Mutating a minibinder against restriction endonuclease subunit S

A phenylalanine stood among leucines and isoleucines on a helical stretch of the target, the bacterial restriction endonuclease subunit S, with lysines and an arginine nearby. An 83-residue, three-helix minibinder lay across this site. All structures were computer models, and all binding effects were predicted from them rather than measured.

Target sequence: MANNLDKNPELYFNSASIKWLKQKLSNLTIKEFKGNTKLNDAKPGKTEYLDAKRLNGNAPLFIDKPINTLKSDILILWDGSKAGSVYYGFEGSLGSTLKAIRLNPKLVNSFFVYQQLKSKQDVIFNKYRTPNIPHVIKNFTKIYPIYFPSMAVQNKIARFLGNLDTLIEIQQKSIKDYKVIKKYLLQKLFI

Starting binder: MKKKDEEDDDEVLEEVKEVFKGNDGETVEKIEKKFMQMMKEFKKDIKKDKDGGGDDDEADAELFEMLASIFRELFRKLKKERR

The two are predicted to dock like this:
């Protein structure tokens, strides 16, 4: 039985006009790859090196390796104590502790999916990592469900969340207050 | 899922309440006004798109009501806490 054809009442917010569908992340993905760029083998250049430290706020470092990661790719930290951390909006050459997930833009809005994954980062930490040495389980994208409405609604939600992020950034002195309100919105918006 | 554990899932609401209780940030009313302004601009922005789709107008209205109700209920709860 195809999951897209059946409605699950527990998975929908009671909306008559907005129907949420479910798919495994892999069914929405056109390319998934682990980074293989090593800084030790790199010289200064034009391409940003993407590793955990950069994605967590360190200054950019530019190297002579090819771009293999697009801003629309969802990046997941695959190994280490913070494995399962989700990032978006980076273009460059991907380091080996990260995986990139490139979504099919005909099926889903990548920023929409990113926000859904980011809002569930604690679930990923608790249920989708190996118990001994923390890394994301190998079949994560094949079993993790993504819930999504029509592309038109996805695009509007994505635009709204982008506008919200802009509001948060403008309000620097109150950034904590606005971030916690965003956290509340995301919890209510995504099941 | 959320409906059967709604009381347990309100931990983020309690986090919001704690942030506004114990900090020197903007007042709830100032922040509410900023969100209301953002909602107004968003409504205008998506009306301009008027992409064909048949269902967009009804879905747009339901999306706006869903988003508006989330903020309306949150700010109602925050104002109630300050009384």
């Amino acid at each position: 039985m195809a999951n897209n054809l059946d409605k699950n009442p527990e998975l929908y917010f009671n909306s008559a006009s907005i129907k949420w569908l479910k798919q495994k992340l892999s069914n929405l993905t056109i390319k998934e790859f682990k980074g293989n760029t090593k800084l030790n083998d790199a010289k200064p250049g034009k391409t940003e090196y993407l590793d955990a430290k950069r994605l967590n706020g360190n200054a950019p470092l530019f190297i002579d390796k090819p771009i293999n990661t697009l801003k629309s790719d969802i990046l997941i930290l695959w190994d280490g104590s913070k494995a399962g951390s989700v990032y978006y909006g980076f273009e460059g050459s991907l380091g080996s502790t990260l995986k990139a997930i490139r979504l099919n833009p005909k099926l889903v809005n990548s920023f929409f999916v990113y926000q859904q994954l980011k809002s569930k980062q604690d679930v990923i930490f608790n249920k989708y990592r190996t118990p001994n040495i923390p890394h994301v389980i190998k079949n994560f994208t094949k079993i993790y469900p993504i819930y999504f409405p029509s592309m038109a609604v996805q695009n509007k939600i994505a635009r709204f969340l982008g506008n919200l992020d802009t509001l948060i950034e403008i309000q620097q002195k109150s950034i904590k207050d606005y971030k916690v309100i965003k956290k509340y919105l995301l919890q209510k918006l995504f099941i | 899922m959320k409906k059967k554990d709604e009381e347990d899932d309100d931990e983020v609401l309690e986090e919001v309440k704690e942030v506004f209780k114990g900090n020197d940030g903007e007042t709830v009313e100032k922040i509410e006004k900023k969100f209301m302004q953002m909602m107004k601009e968003f409504k205008k922005d998506i009306k301009k798109d008027k992409d064909g789709g048949g269902d967009d107008d009804e879905a747009d209205a339901e999306l706006f009501e869903m988003l508006a109700s989330i903020f309306r209920e949150l700010f109602r709860k925050l104002k109630k806490e300050r009384r």

Each design was made from the best so far, the incumbent, and compared with it. Residues numbered above 83 belong to the target, and lower numbers belong to the binder unless stated otherwise.

1. Lys3Tyr+Met38Lys+Glu58Asn. Lys3 had no steady contact, Met38 on helix 2 lay against Phe160, Asn163, Leu164 and Leu167, and Glu58 on helix 3 hydrogen-bonded to the target's Ser17. With these mutations, the target was predicted to find the binder a far looser partner. Tyr3 stayed free, Lys38 kept only Leu167, and Asn58 merely grazed the serine. A charge probably suited the oily patch poorly, though the lost hydrogen bond may also have mattered.

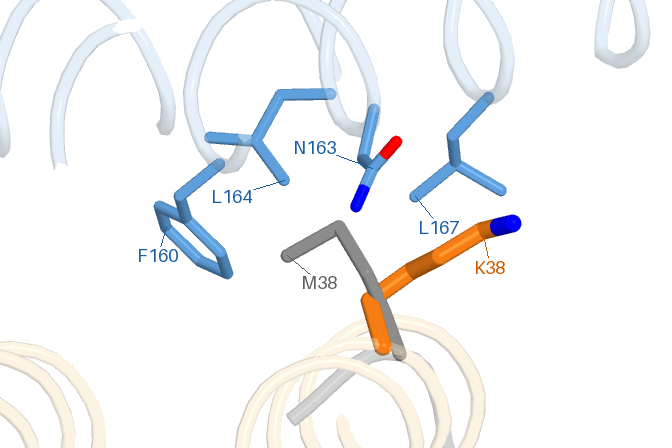
Met38Lys beside the target's Phe160, Asn163, Leu164 and Leu167, with the old side chain gray, the new one orange and target residues blue. Throughout, dashed lines are the polar contacts of just the one model drawn; only those that persist from model to model count as bonds in the text.

2. Asp8Gly+Met39Phe. Asp8, in the opening loop, had no lasting contact, while Met39 on helix 2 touched Phe160. The predicted binding call was a gain, and this design became the incumbent. The Gly8 backbone hydrogen-bonded to Gln187, and Phe39 stayed against Phe160. A more flexible loop or ring-to-ring packing could each explain the gain.

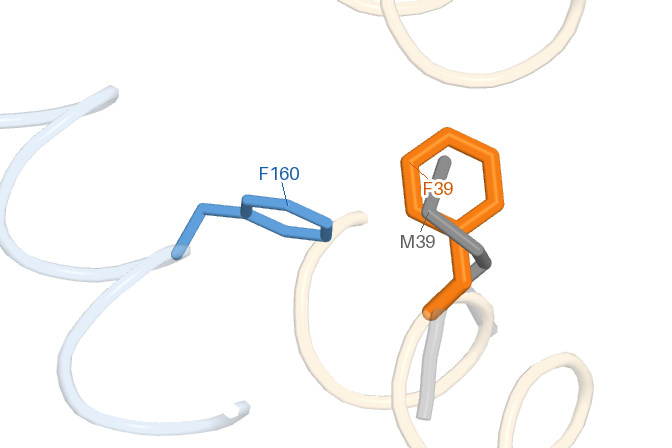
Met39Phe beside the target's Phe160.

3. Asp45Arg+Phe71Leu. Asp45 on helix 2 brushed Arg159, and Phe71 on helix 3 rested on Phe160, Ile181 and Leu185. Binding was modelled for the pair, which hurt it badly. No reliable placement on the target emerged. Repulsion between the arginines or lost hydrophobic bulk could have been responsible.

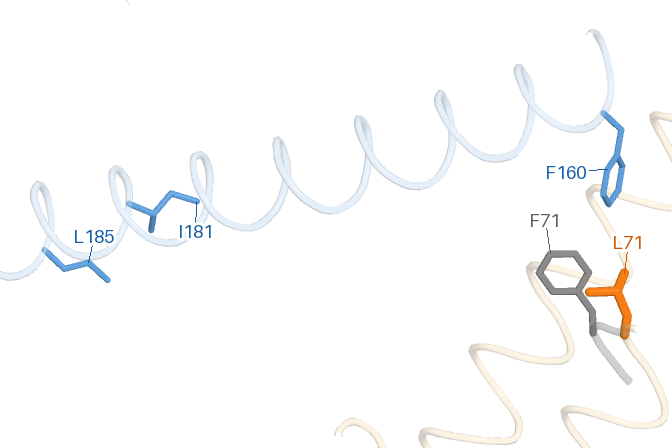
Phe71Leu with the target's Phe160, Ile181 and Leu185.

4. Lys30Glu+Lys34Asn+Met66Tyr. On helix 2, Lys30 skimmed Tyr178 and Lys34 touched Gln171, while Met66 on helix 3 met Leu189. The target was predicted to find this variant a tighter partner, so all three mutations joined the incumbent. Glu30 remained marginal, but Asn34 hydrogen-bonded to Tyr178. Tyr66 lay against the target's Phe13 and hydrogen-bonded to the Lys188 backbone, and Asn23 gained a bond to Ser174. These polar links plausibly helped, though no single mutation could be credited.

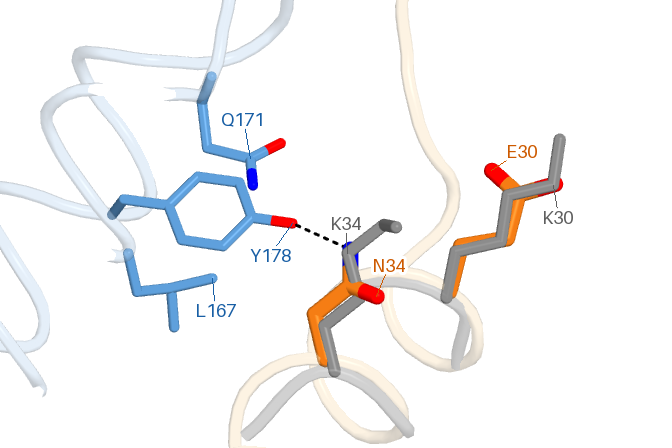
Lys34Asn and Lys30Glu near the target's Leu167, Gln171 and Tyr178.

5. Val16Met+Asn23His+Leu67Phe. Val16 on helix 1 touched Val180, Asn23 in the following loop hydrogen-bonded to Ser174 and Asp177, and Leu67 on helix 3 contacted Phe160 and Leu189. The computed binding call was a loss. Met16 additionally reached Tyr184, but His23 kept only the Asp177 bond, and Phe67 left Leu189. Larger side chains may have disturbed the fit, as Leu13 also lost Tyr184.

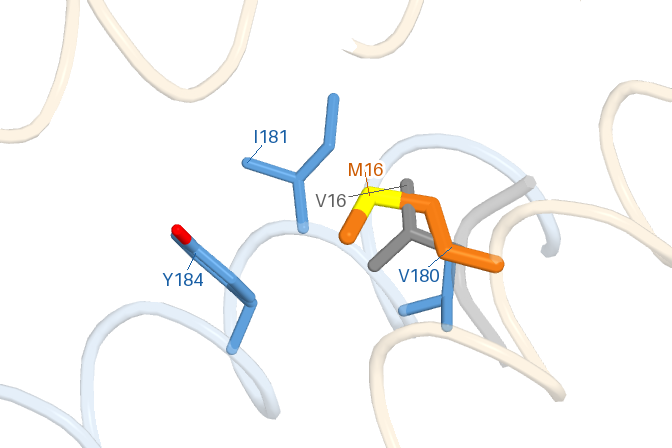
Val16Met with the target's Val180, Ile181 and Tyr184.

6. Lys2Tyr+Val16Ala. Lys2, in the opening loop, barely reached the target's Tyr12, and Val16 sat on Val180. Binding was modelled for these mutations, which neither helped nor hurt, so the incumbent stayed. Tyr2 made only glancing contacts. Ala16 still touched Val180, suggesting that a small side chain sufficed there.

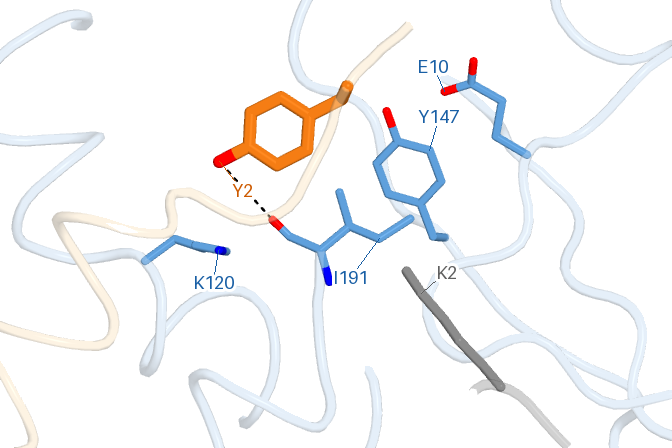
Lys2Tyr near the target's Glu10, Lys120, Tyr147 and Ile191, with the old binder laid onto the new pose.

7. Val12Ala+Phe20Met+Asp60Ala. On helix 1, Val12 touched Lys183, Tyr184 and Gln187, and Phe20 touched Asp177 and Ile181. Asp60 on helix 3 formed a salt bridge with Lys156. The target was predicted to find this an essentially unchanged partner, and the mutations were dropped. Ala12 kept only Tyr184, Met20 preserved both contacts, and Ala60 touched Lys156 without the charge pairing. That bridge seemed dispensable, although new contacts elsewhere may have compensated.

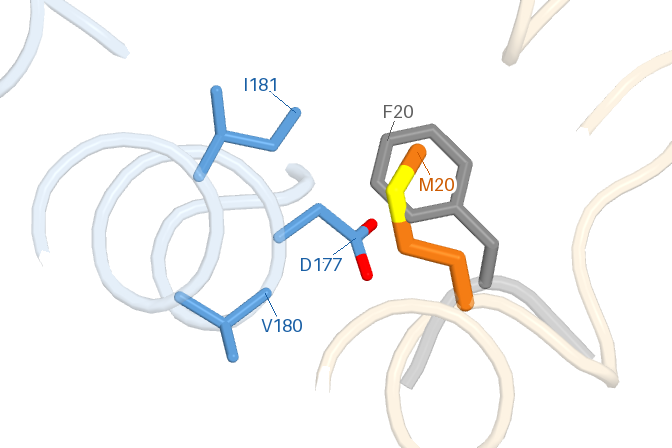
Phe20Met with the target's Asp177, Val180 and Ile181.

8. Ile31Arg+Glu58Lys+Phe71Leu. Ile31 on helix 2 lay against Asp177 and Tyr178, Glu58 bonded to the target's Ser17, and Phe71 contacted Phe160 and Leu185. The predicted binding call was a large loss. The binder found no convincing position. Arginine may have been too long and polar for the place of Ile31, but the other mutations could have contributed.

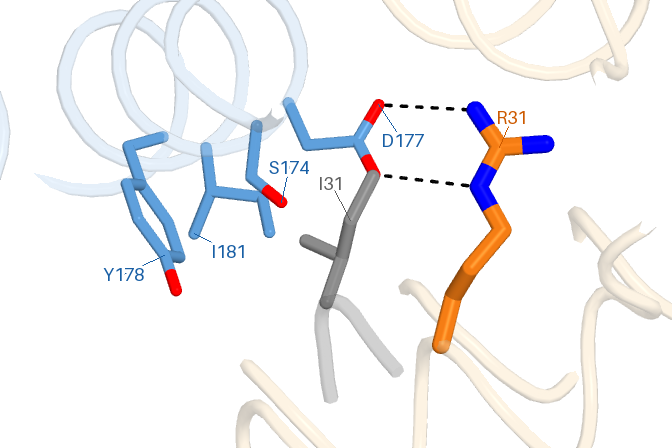
Ile31Arg near the target's Ser174, Asp177, Tyr178 and Ile181.

9. Val16Phe+Leu63Ile. Val16 touched Val180, while Leu63 on helix 3 met Ile157 and the target's Phe13. Binding was modelled for the pair, which hurt it severely. Phe16 spread onto Asp177 and Ile181, while Val12 and Leu13 lost contacts, and Ile63 shifted to Val153 and Lys156. The ring perhaps wedged helix 1 away, consistent with the results for alanine and methionine, though the shift at position 63 could also explain it.

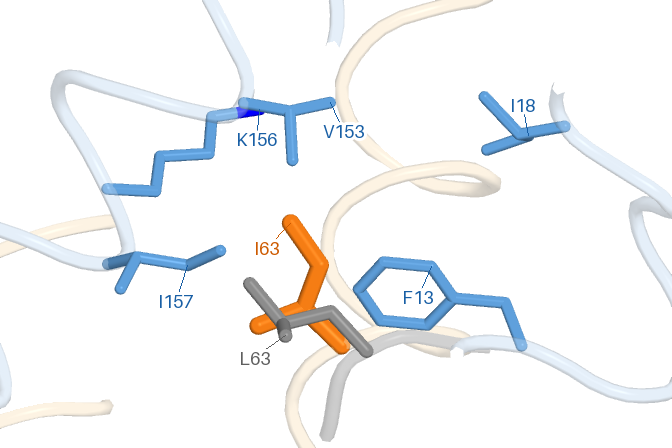
Leu63Ile with the target's Phe13, Ile18, Val153, Lys156 and Ile157.

10. Leu13His+Asn23Leu. Leu13 on helix 1 rested on Tyr184, and Asn23 bonded to Ser174 and Asp177. The target was expected to find this variant a much looser partner. His13 had no stable contact, Leu23 only brushed Asp177, and Glu26 lost its backbone bond to Ser174. The likely cost was putting a polar group on a greasy contact and a greasy group on a polar one.

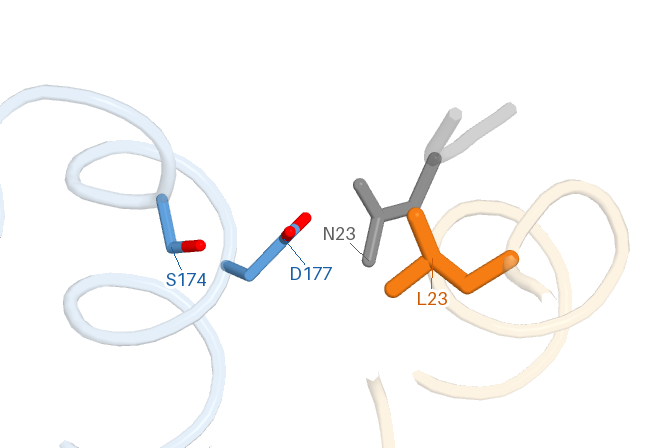
Asn23Leu near the target's Ser174 and Asp177.

11. Asp49Glu+Phe71Leu. Asp49 on helix 2 formed a salt bridge with Arg159, and Phe71 touched Phe160 and Leu185. The computed binding call was no real change, leaving the incumbent in place. Glu49 kept the bridge, while Leu71 retained only Leu185. Leucine thus looked tolerable, which shifted suspicion in designs 3 and 8 toward the accompanying mutations.

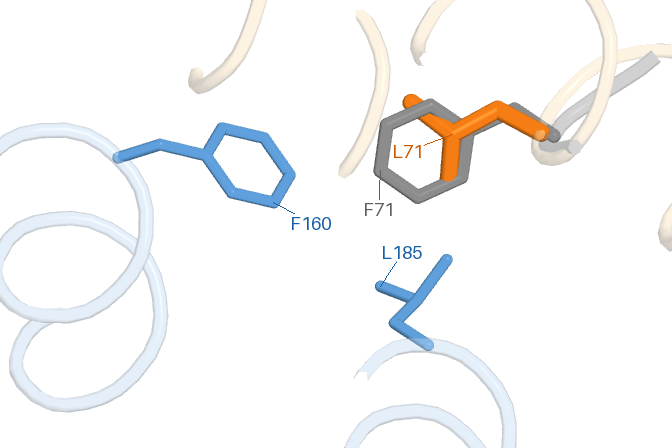
Phe71Leu with the target's Phe160 and Leu185.

12. Gly25Val+Met38Tyr+Phe75Trp. Gly25, in the loop before helix 2, grazed Ser174. Met38 contacted Phe160, Asn163 and Leu164, and Phe75 on helix 3 touched Ile181. Binding was modelled for the trio, which hurt it greatly. Tyr38 added Leu167 and hydrogen bonds to the Phe160 and Leu164 backbone, and Trp75 kept Ile181. However, Val25 had no steady contact, and Asn23 and Glu26 lost their bonds to Ser174. Replacing the flexible glycine may have distorted the loop, or the bigger rings may have displaced it.

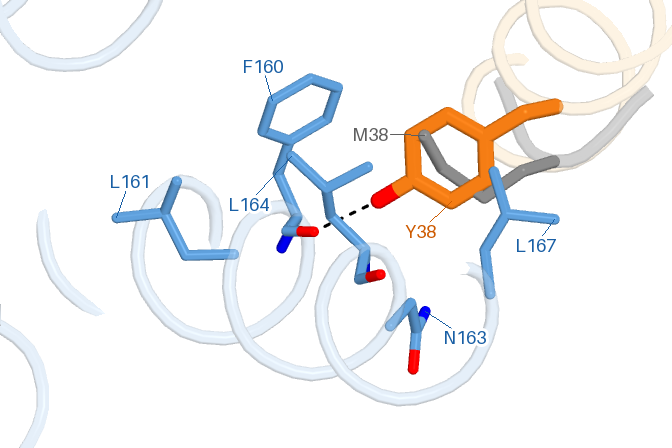
Met38Tyr with the target's Phe160, Leu161, Asn163, Leu164 and Leu167.

13. Lys2His+Leu13Met. Lys2 hardly touched the target's Tyr12, and Leu13 lay on Tyr184. The target was predicted to find this a practically unchanged partner, so neither mutation was kept. His2 made no lasting contact. Met13 held Tyr184, as histidine had not, suggesting that hydrophobic character mattered more than exact shape.

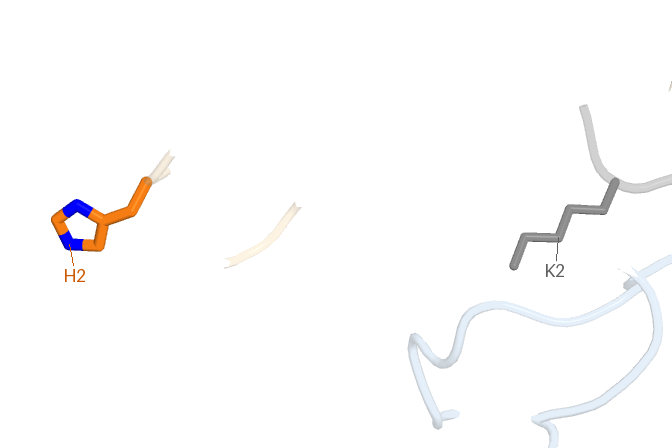
Lys2His, with the old binder laid onto the new pose and no target residue close enough to draw.

14. Phe35Leu+Phe42Trp+Ile46Tyr. Along helix 2, Phe35 spanned Leu164, Leu167, Tyr178 and Ile181. Phe42 touched Lys156, Arg159 and Phe160, and Ile46 met Lys156 and Arg159. The predicted binding call was a loss. Leu35 kept only Ile181, Trp42 kept only Phe160, and Tyr46 just skimmed Lys156. Leucine was probably too small to span its patch, while the larger rings apparently fitted less closely.

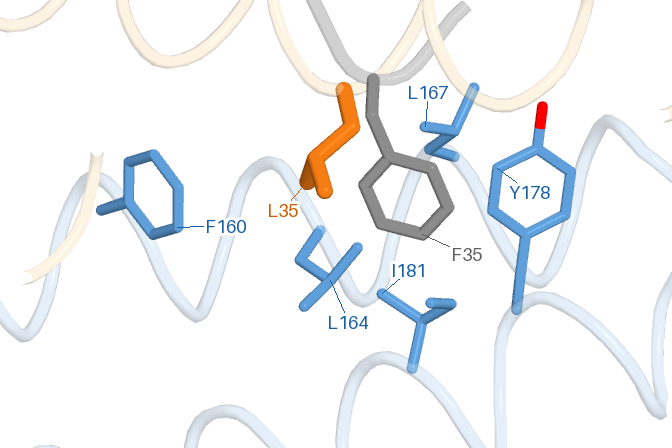
Phe35Leu with the target's Phe160, Leu164, Leu167, Tyr178 and Ile181.

15. Met1Tyr+Phe35Asn+Phe42Met. Met1 brushed the target's Asn14 and Ser15, Phe35 covered the patch around Leu164 and Ile181, and Phe42 lay by Phe160. Binding was modelled for this set, which hurt it heavily. No dependable complex emerged. A small polar residue at position 35 likely left the hydrophobic patch uncovered, and losing the Phe42 ring may have added to the damage.

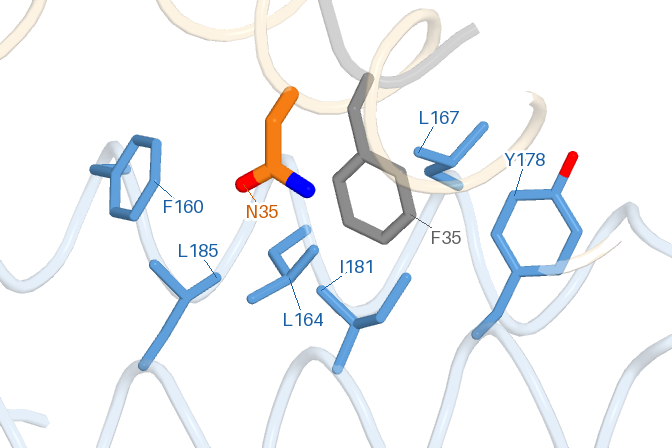
Phe35Asn with the target's Phe160, Leu164, Leu167, Tyr178, Ile181 and Leu185, the variant laid onto the earlier design's pose.

16. Ile31Tyr+Phe42His. Ile31 contacted Asp177 and Tyr178, and Phe42 contacted Lys156, Arg159 and Phe160. The target was predicted to find this a far looser partner. The binder could not be placed with confidence, so no contacts explained the result. Crowding at position 31 or added polarity at 42 were plausible causes.

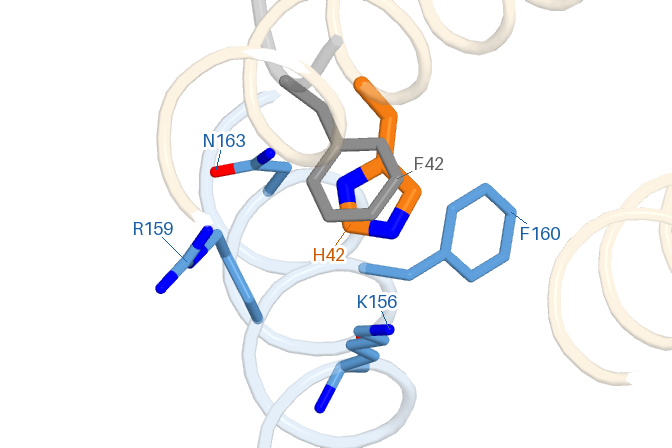
Phe42His near the target's Lys156, Arg159, Phe160 and Asn163.

The best overall was design 4, carrying Asp8Gly+Lys30Glu+Lys34Asn+Met39Phe+Met66Tyr. Its interface was modelled with confidence, and it was predicted to bind far better than the start.

Final binder: MKKKDEEGDDEVLEEVKEVFKGNDGETVEEIEKNFMQMFKEFKKDIKKDKDGGGDDDEADAELFEYLASIFRELFRKLKKERR

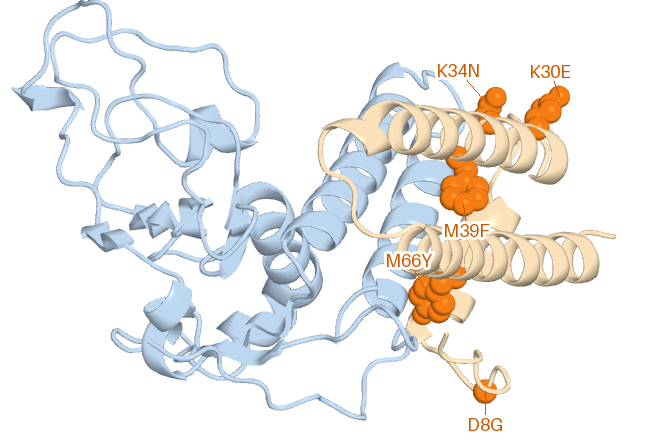
The final complex, with the target pale blue, the binder pale orange and side chains that differ from the start as orange spheres.

The predictions favored a close-fitting hydrophobic face over the target's Phe160, Leu164, Ile181 and Leu185, built from binder Phe35, Met38, Phe39 and Phe42, with phenylalanine or leucine at 71. Alongside it, they favored isoleucine at 31, leucine at 63 and 67, leucine or methionine at 13, and a small residue at 16. At the edges, the preferred arrangement had Asn23 and Glu26 bonding to Ser174, Asn34 to Tyr178, Tyr66 to the Lys188 backbone and Glu58 to the target's Ser17, with an acid at 49 facing Arg159.

Because mutations always came in groups, these preferences remained inferences. The predictions argued against charged or polar residues on the hydrophobic face, positive charge opposite Arg159, extra bulk at 16 or 31, and changes that loosened the loop at Ser174.